The starting design was a 66-residue minibinder that laid two helices against a helical surface of its target, a bacterial MarR family winged helix-turn-helix transcriptional regulator. All structures and binding effects described here were computed, not measured.

Target sequence: MNIGIKICATAKTIYQHLNKSFLDLNITPEQWIVLNTLCKSPKISQKELSELTQKDQNTIKAIVDKLVVKDLVIRKTNQNDKRAFILSPTKKAKELALICTKIDNIMLDKILSVFKNKNELDYFINKLDNIQKSIENERN

Starting binder sequence: SLRERIAELVGELTELAEAMAAVKQAIREAGSGGERARLERRLQALREERAATFPQAIEAWRRLQQ

Backbone model:
Amino acid sequence: MNIGIKICATAKTIYQHLNKSFLDLNITPEQWIVLNTLCKSPKISQKELSELTQKDQNTIKAIVDKLVVKDLVIRKTNQNDKRAFILSPTKKAKELALICTKIDNIMLDKILSVFKNKNELDYFINKLDNIQKSIENERN
Amino acid sequence: SLRERIAELVGELTELAEAMAAVKQAIREAGSGGERARLERRLQALREERAATFPQAIEAWRRLQQ
Repeated sequence: MNIGIKICATAKTIYQHLNKSFLDLNITPEQWIVLNTLCKSPKISQKELSELTQKDQNTIKAIVDKLVVKDLVIRKTNQNDKRAFILSPTKKAKELALICTKIDNIMLDKILSVFKNKNELDYFINKLDNIQKSIENERN
Repeated sequence: SLRERIAELVGELTELAEAMAAVKQAIREAGSGGERARLERRLQALREERAATFPQAIEAWRRLQQ
């Protein structure tokens, strides 16, 4: 078994189960990641949101557009820069976030249940970080 | 109201999460297999209660959007 394929398959399984849970709430996991970030850091620009989520600005714009249509995000004109918008979650979004956070926590509990203790979990996380650094440090 | 119902259900889910965390810690500290087995049964009962509660919260939220 190729270890890289196993990691990708595991990530896909996690995503598919989250997506199934969020479908009844009419939100995707990608939309939830962006919305949750904004709930934790309200009144920020799309550029700041792009930086916090590690997603490119075109991707963030597309996600924010969908969230605005769903009445989950409001764009307001930045008083200091009229060409930029300030993003805030709506009351509807904050109510949805209470439920979505519980879905995230259930998935986290399932993932954590496979680890014997905190040391084993920390070792695993460290290895994932090191794999990412090894790949990013190579140009090809 | 539906908003009050959602708040109650989210509160129940929060209490369940806290209870489950406490039971998980007690399992780590259990001195005997009998104590551990009882705690594991309690943890499973809490999981089942959470599984029964979550659909109610989702449905209440869906109805609020109509």

On the binder's first helix, R3 formed a salt bridge with target E95, V10 rested on target L98, L13 and T14 met target K102, and K24 paired with target D109. On the second, R50 reached target I106 and D109, F54 covered target K102, I103 and I106, and I58 touched target L25. Farther along, W61 lay among target L25, K92, L96 and I99, while R62 met target D24 and Q65 hydrogen-bonded to target K92.

The first candidate combined the binder replacements R3M and V10L, and predicted binding was weaker. It could not be placed reliably on the target. Methionine cannot keep the salt bridge to target E95, and leucine needs more room beside target L98, so either may have contributed.

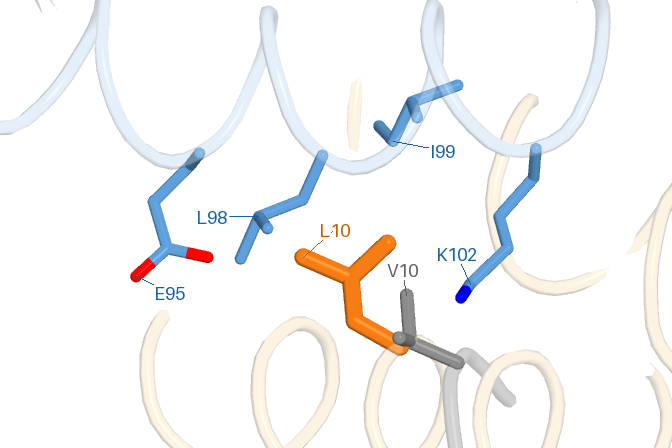
V10L near target L98 and I99, with the old side chain gray, the new one orange and target residues blue. Only one of the repeated predictions is pictured each time, with dashes for its possible hydrogen bonds; the text counts only contacts that most of the models share.

R50Y with W61V was computed to be unfavorable, and no dependable binding arrangement emerged. Tyrosine lacks the charge that had paired with target D109, while valine offers far less surface than tryptophan to target L25, L96 and I99. The starting design was kept.

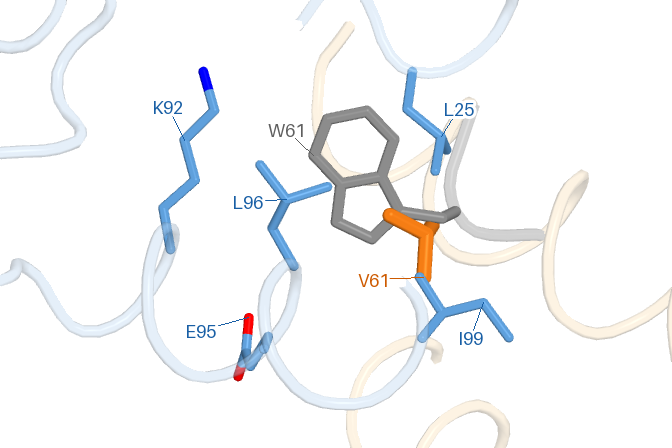
W61V among target L25, K92, L96 and I99.

With F54L alone, predicted binding was much stronger. The phenylalanine had touched target K102, I103 and I106, whereas leucine rested only on I103, so added contact did not explain the gain. A smaller nonpolar side chain may have fitted more comfortably between the helices. This became the best design so far.

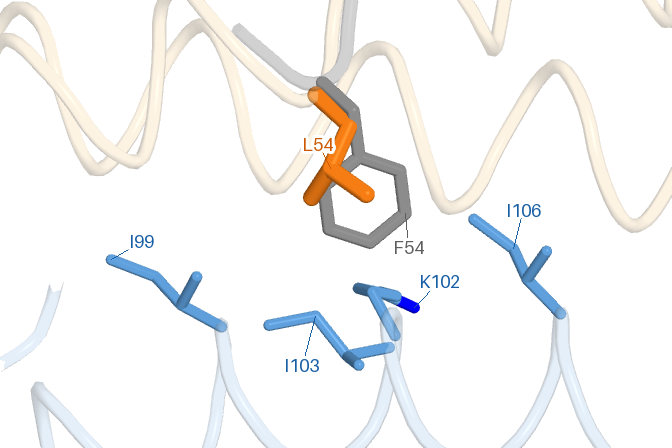
F54L beside target K102, I103 and I106.

Adding K24M and L54M to that design weakened predicted binding. Binder K24 had only grazed target D109, and M24 found no lasting partner. Binder M54 spread across target K102, I103 and I106, as phenylalanine had. Wider reach again brought no evident benefit, although the lost charge at position 24 could also have mattered.

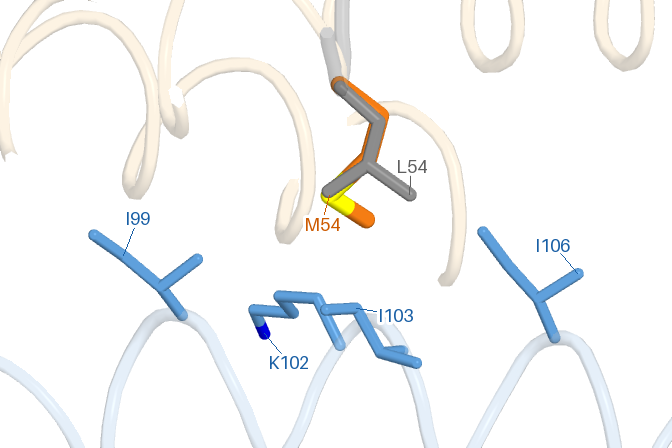
L54M beside target K102, I103 and I106.

The pair V10E and L13A was computed to be strongly unfavorable, and the binder's position became uncertain. Plausibly, glutamate was poorly suited to nonpolar target L98, and alanine was too short to lie along target K102 as leucine had.

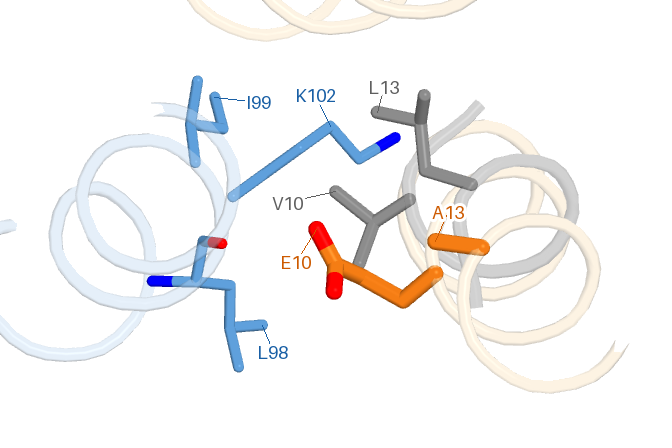
V10E and L13A near target L98, I99 and K102.

Predicted binding grew stronger with L13M and L54V. Both binder positions kept their partners, target K102 and I103 respectively. Elsewhere, binder I6 gained contact with target I99, binder V10 with target K102, and binder I58 with target S21. The helices may have settled a little differently, though neither replacement could be credited alone. Both were carried forward in the best design so far.

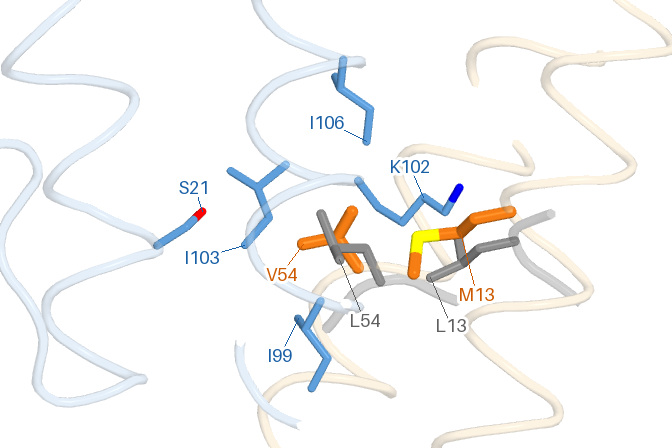
L13M and L54V with target S21, K102 and I103.

R3G together with R62P made predicted binding much weaker, leaving no trustworthy model of the complex. Binder R3 had paired with target E95, while binder R62 had only brushed target D24. Besides removing charges, these replacements may have disturbed the helices, because glycine is very flexible and proline cannot donate a backbone hydrogen bond.

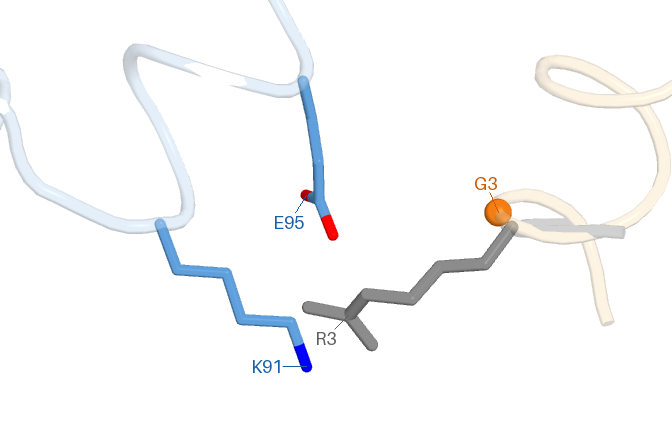
R3G, overlaid on the earlier design's pose, near target K91 and E95.

A candidate carrying M20W and I58Y was computed to be highly unfavorable, and where it would sit was unclear. Binder M20 had scarcely reached target D109, but binder I58 had nestled against target S21, D24 and L25. One or both aromatic rings may have been too bulky.

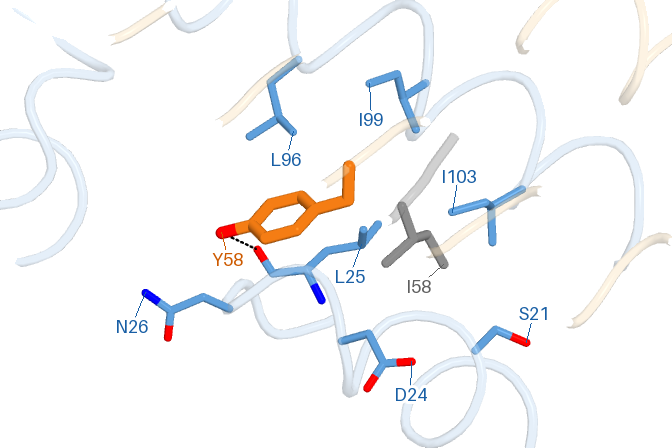
I58Y near target S21, D24 and L25.

T14Q left predicted binding about the same. Glutamine hydrogen-bonded to target K102 just as threonine had, suggesting that either side chain could offer the lysine a suitable oxygen. The binder kept T14.

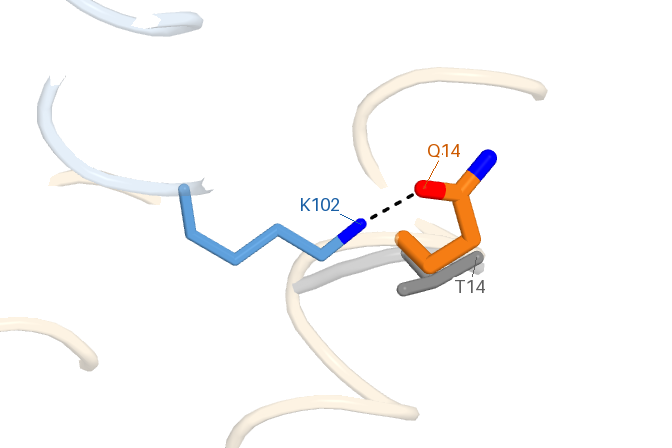
T14Q beside target K102.

The replacement R62K was computed to be roughly neutral and was not adopted. Both side chains are positive, and both made only glancing contact with target D24, so little changed at this edge of the interface.

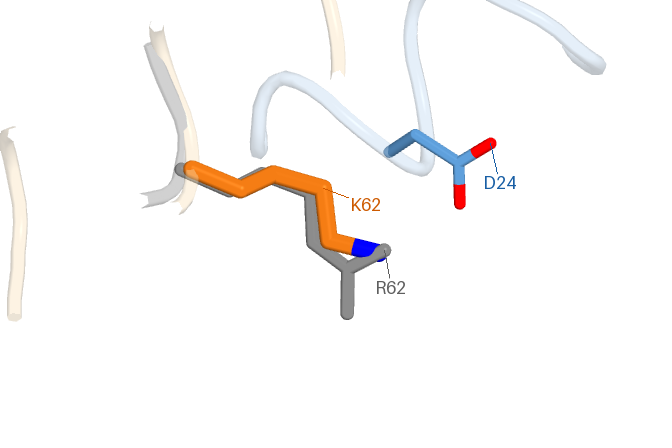
R62K beside target D24.

R50V with Q65D made little difference to predicted binding. Binder V50 still touched target I106 but gave up the salt bridge to target D109, which binder K24 and R47 took over. Binder D65 turned a hydrogen bond with target K92 into a salt bridge, while binder V10 lost contact with target K102. Gains and losses may have cancelled, and neither replacement was kept.

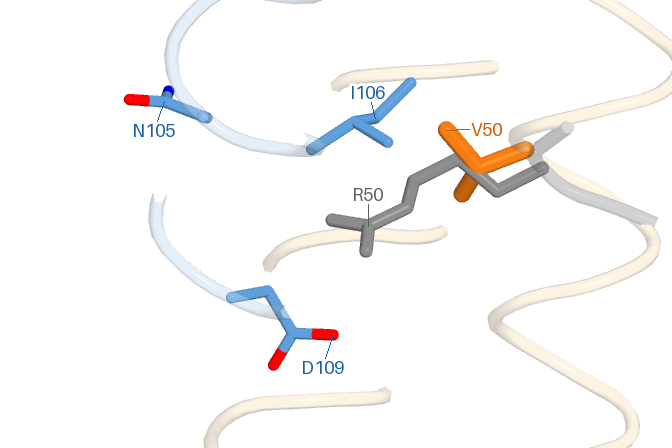
R50V near target N105, I106 and D109.

For I6M with R50M, predicted binding was far weaker. Binder M6 retained target I99 and also reached target E95. Binder M50 stayed on target I106, and binder K24 paired with target D109 in place of the arginine. Binder V10 and I58 lost their contacts with target K102 and S21, respectively. These modest shifts did not readily explain so large a drop.

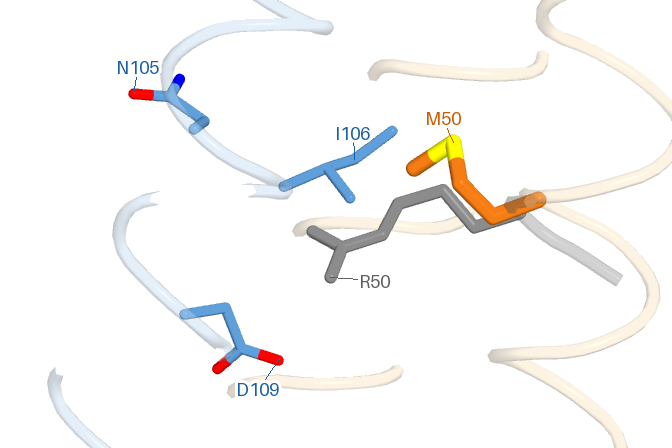
R50M near target N105, I106 and D109.

Combining R3G and V54K was computed to be very unfavorable, with no reliable placement of the binder. Glycine again removed the partner of target E95, and lysine put a charge where valine had met nonpolar target I103. Burying that charge would probably be costly, but R3G was never tested alone, so the effects could not be separated.

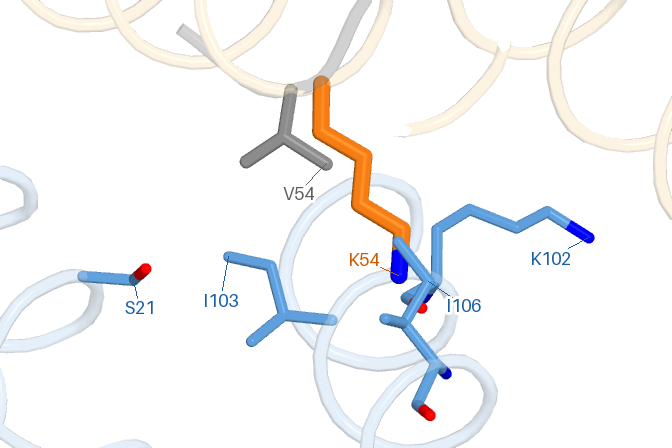
V54K, overlaid on the earlier design's pose, near target K102, I103 and I106.

M13E and W61I together greatly weakened predicted binding. Binder E13 gained a salt bridge with target K102, and binder Q65 reached the backbone of target K92. However, binder I61 kept only target E95 and I99, losing the tryptophan's contacts with L25, K92 and L96. Binder I6, V10 and I58 also lost packing. The new polar contacts apparently could not make up for the reduced nonpolar coverage.

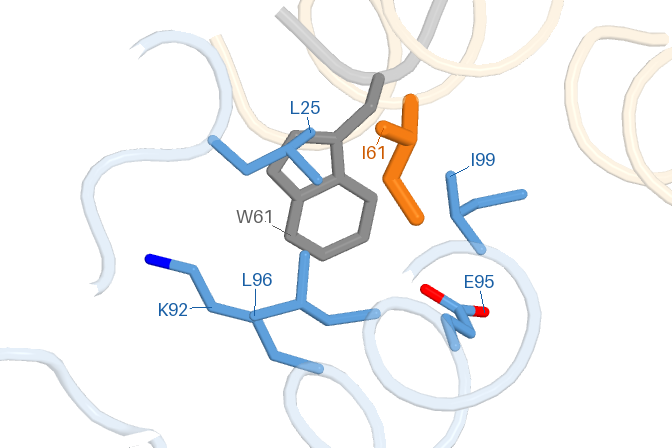
W61I among target L25, K92, E95, L96 and I99.

R50L with V54L was computed to be favorable. Binder L50 lay against target I106, and binder L54 reached both I103 and I106 on the target. Binder K24 and R47 supplied salt bridges to target D109 in place of R50, although the contacts gained earlier by binder I6, V10 and I58 disappeared. The leucines may have given target I106 a better nonpolar cover while the nearby charge stayed paired. This candidate became the best design so far.

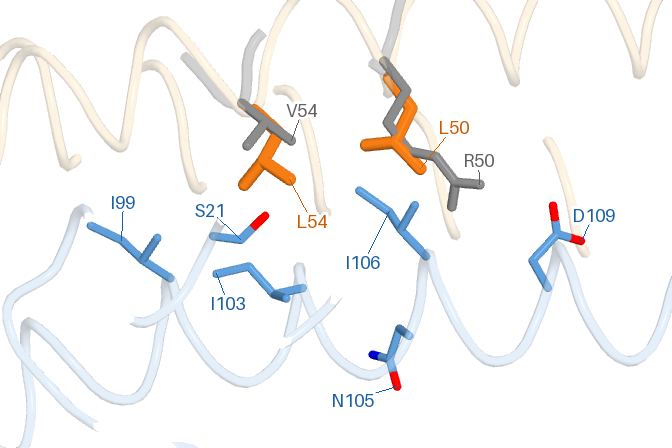
R50L and V54L near target I103, I106 and D109.

On that background, A17E gave stronger predicted binding. Alanine had made no consistent contact, but glutamate lay against target K102 and N105, forming a salt bridge with the first and a hydrogen bond with the second. Binder I6 also regained target I99. The likely advantage was that the longer, acidic side chain reached polar partners without sacrificing packing. E17 was carried forward.

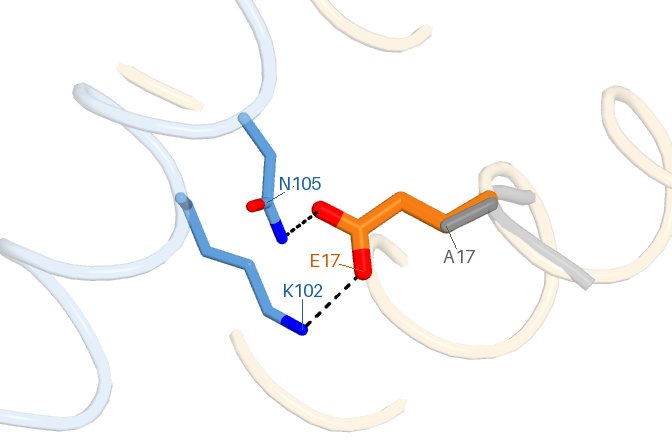
A17E beside target K102 and N105.

Predicted binding was essentially unchanged by R3H. Histidine stayed against target E95, with a hydrogen bond replacing the salt bridge, and binder I6 also touched that residue. A full positive charge therefore seemed dispensable here, though the binder kept R3.

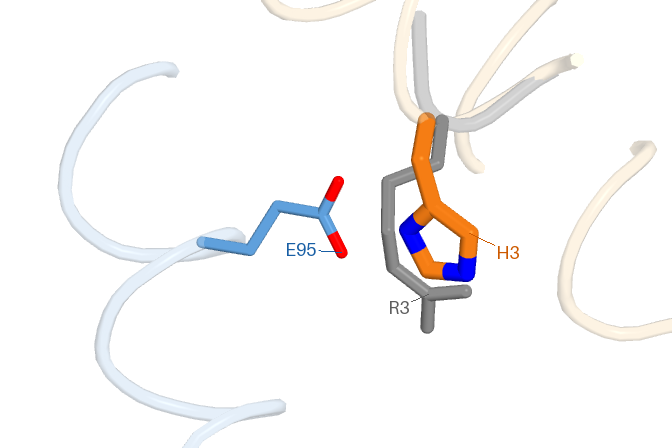
R3H beside target E95.

T14Y with A57I was computed to be unfavorable. Binder Y14 lost the hydrogen bond to target K102 and only skimmed it. Binder I57 made fuller contact with target I99 than alanine had, but packing was lost between binder I6 and target I99, binder V10 and target L98, and binder E17 and target N105. Added bulk at either site may have nudged the first helix away.

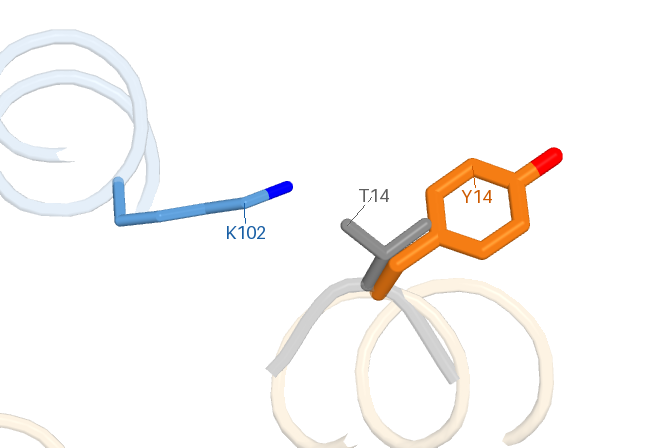
T14Y beside target K102.

The best design overall carried L13M, A17E, R50L and F54L relative to the start. Its predicted binding was much stronger, and its interface was modelled with confidence.

Final binder sequence: SLRERIAELVGEMTELEEAMAAVKQAIREAGSGGERARLERRLQALREELAATLPQAIEAWRRLQQ

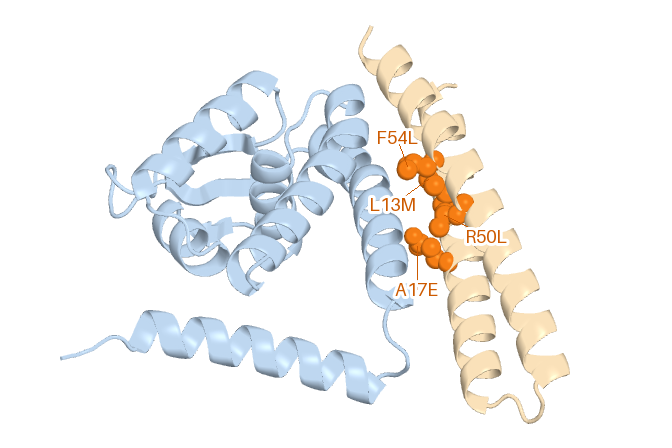
The final complex, with the target pale blue, the binder pale orange and the side chains that differ from the start as orange spheres.

Taken together, the predictions favored a nonpolar strip along the binder's second helix: leucines at 50 and 54 over the patch formed by target I103 and I106, I58 against target L25, and the broad ring of W61 across target L25, L96 and I99. Position 54 gave the clearest lesson, with leucine strongly preferred to phenylalanine. On the first helix, I6, V10 and M13 added nonpolar contact with target I99, L98 and K102, respectively.

Around that core, the predictions favored complementary polar groups: binder E17 for target K102 and N105, a hydrogen-bonding side chain at 14 for target K102, arginine or histidine at 3 for target E95, and binder K24 and R47 for target D109. They disfavored candidates that shrank W61, put charges at binder positions 10 or 54, introduced aromatic bulk at 14, 20 or 58, or placed glycine or proline in the helices. Each of those cautions came from paired replacements, so none was established for a single position alone.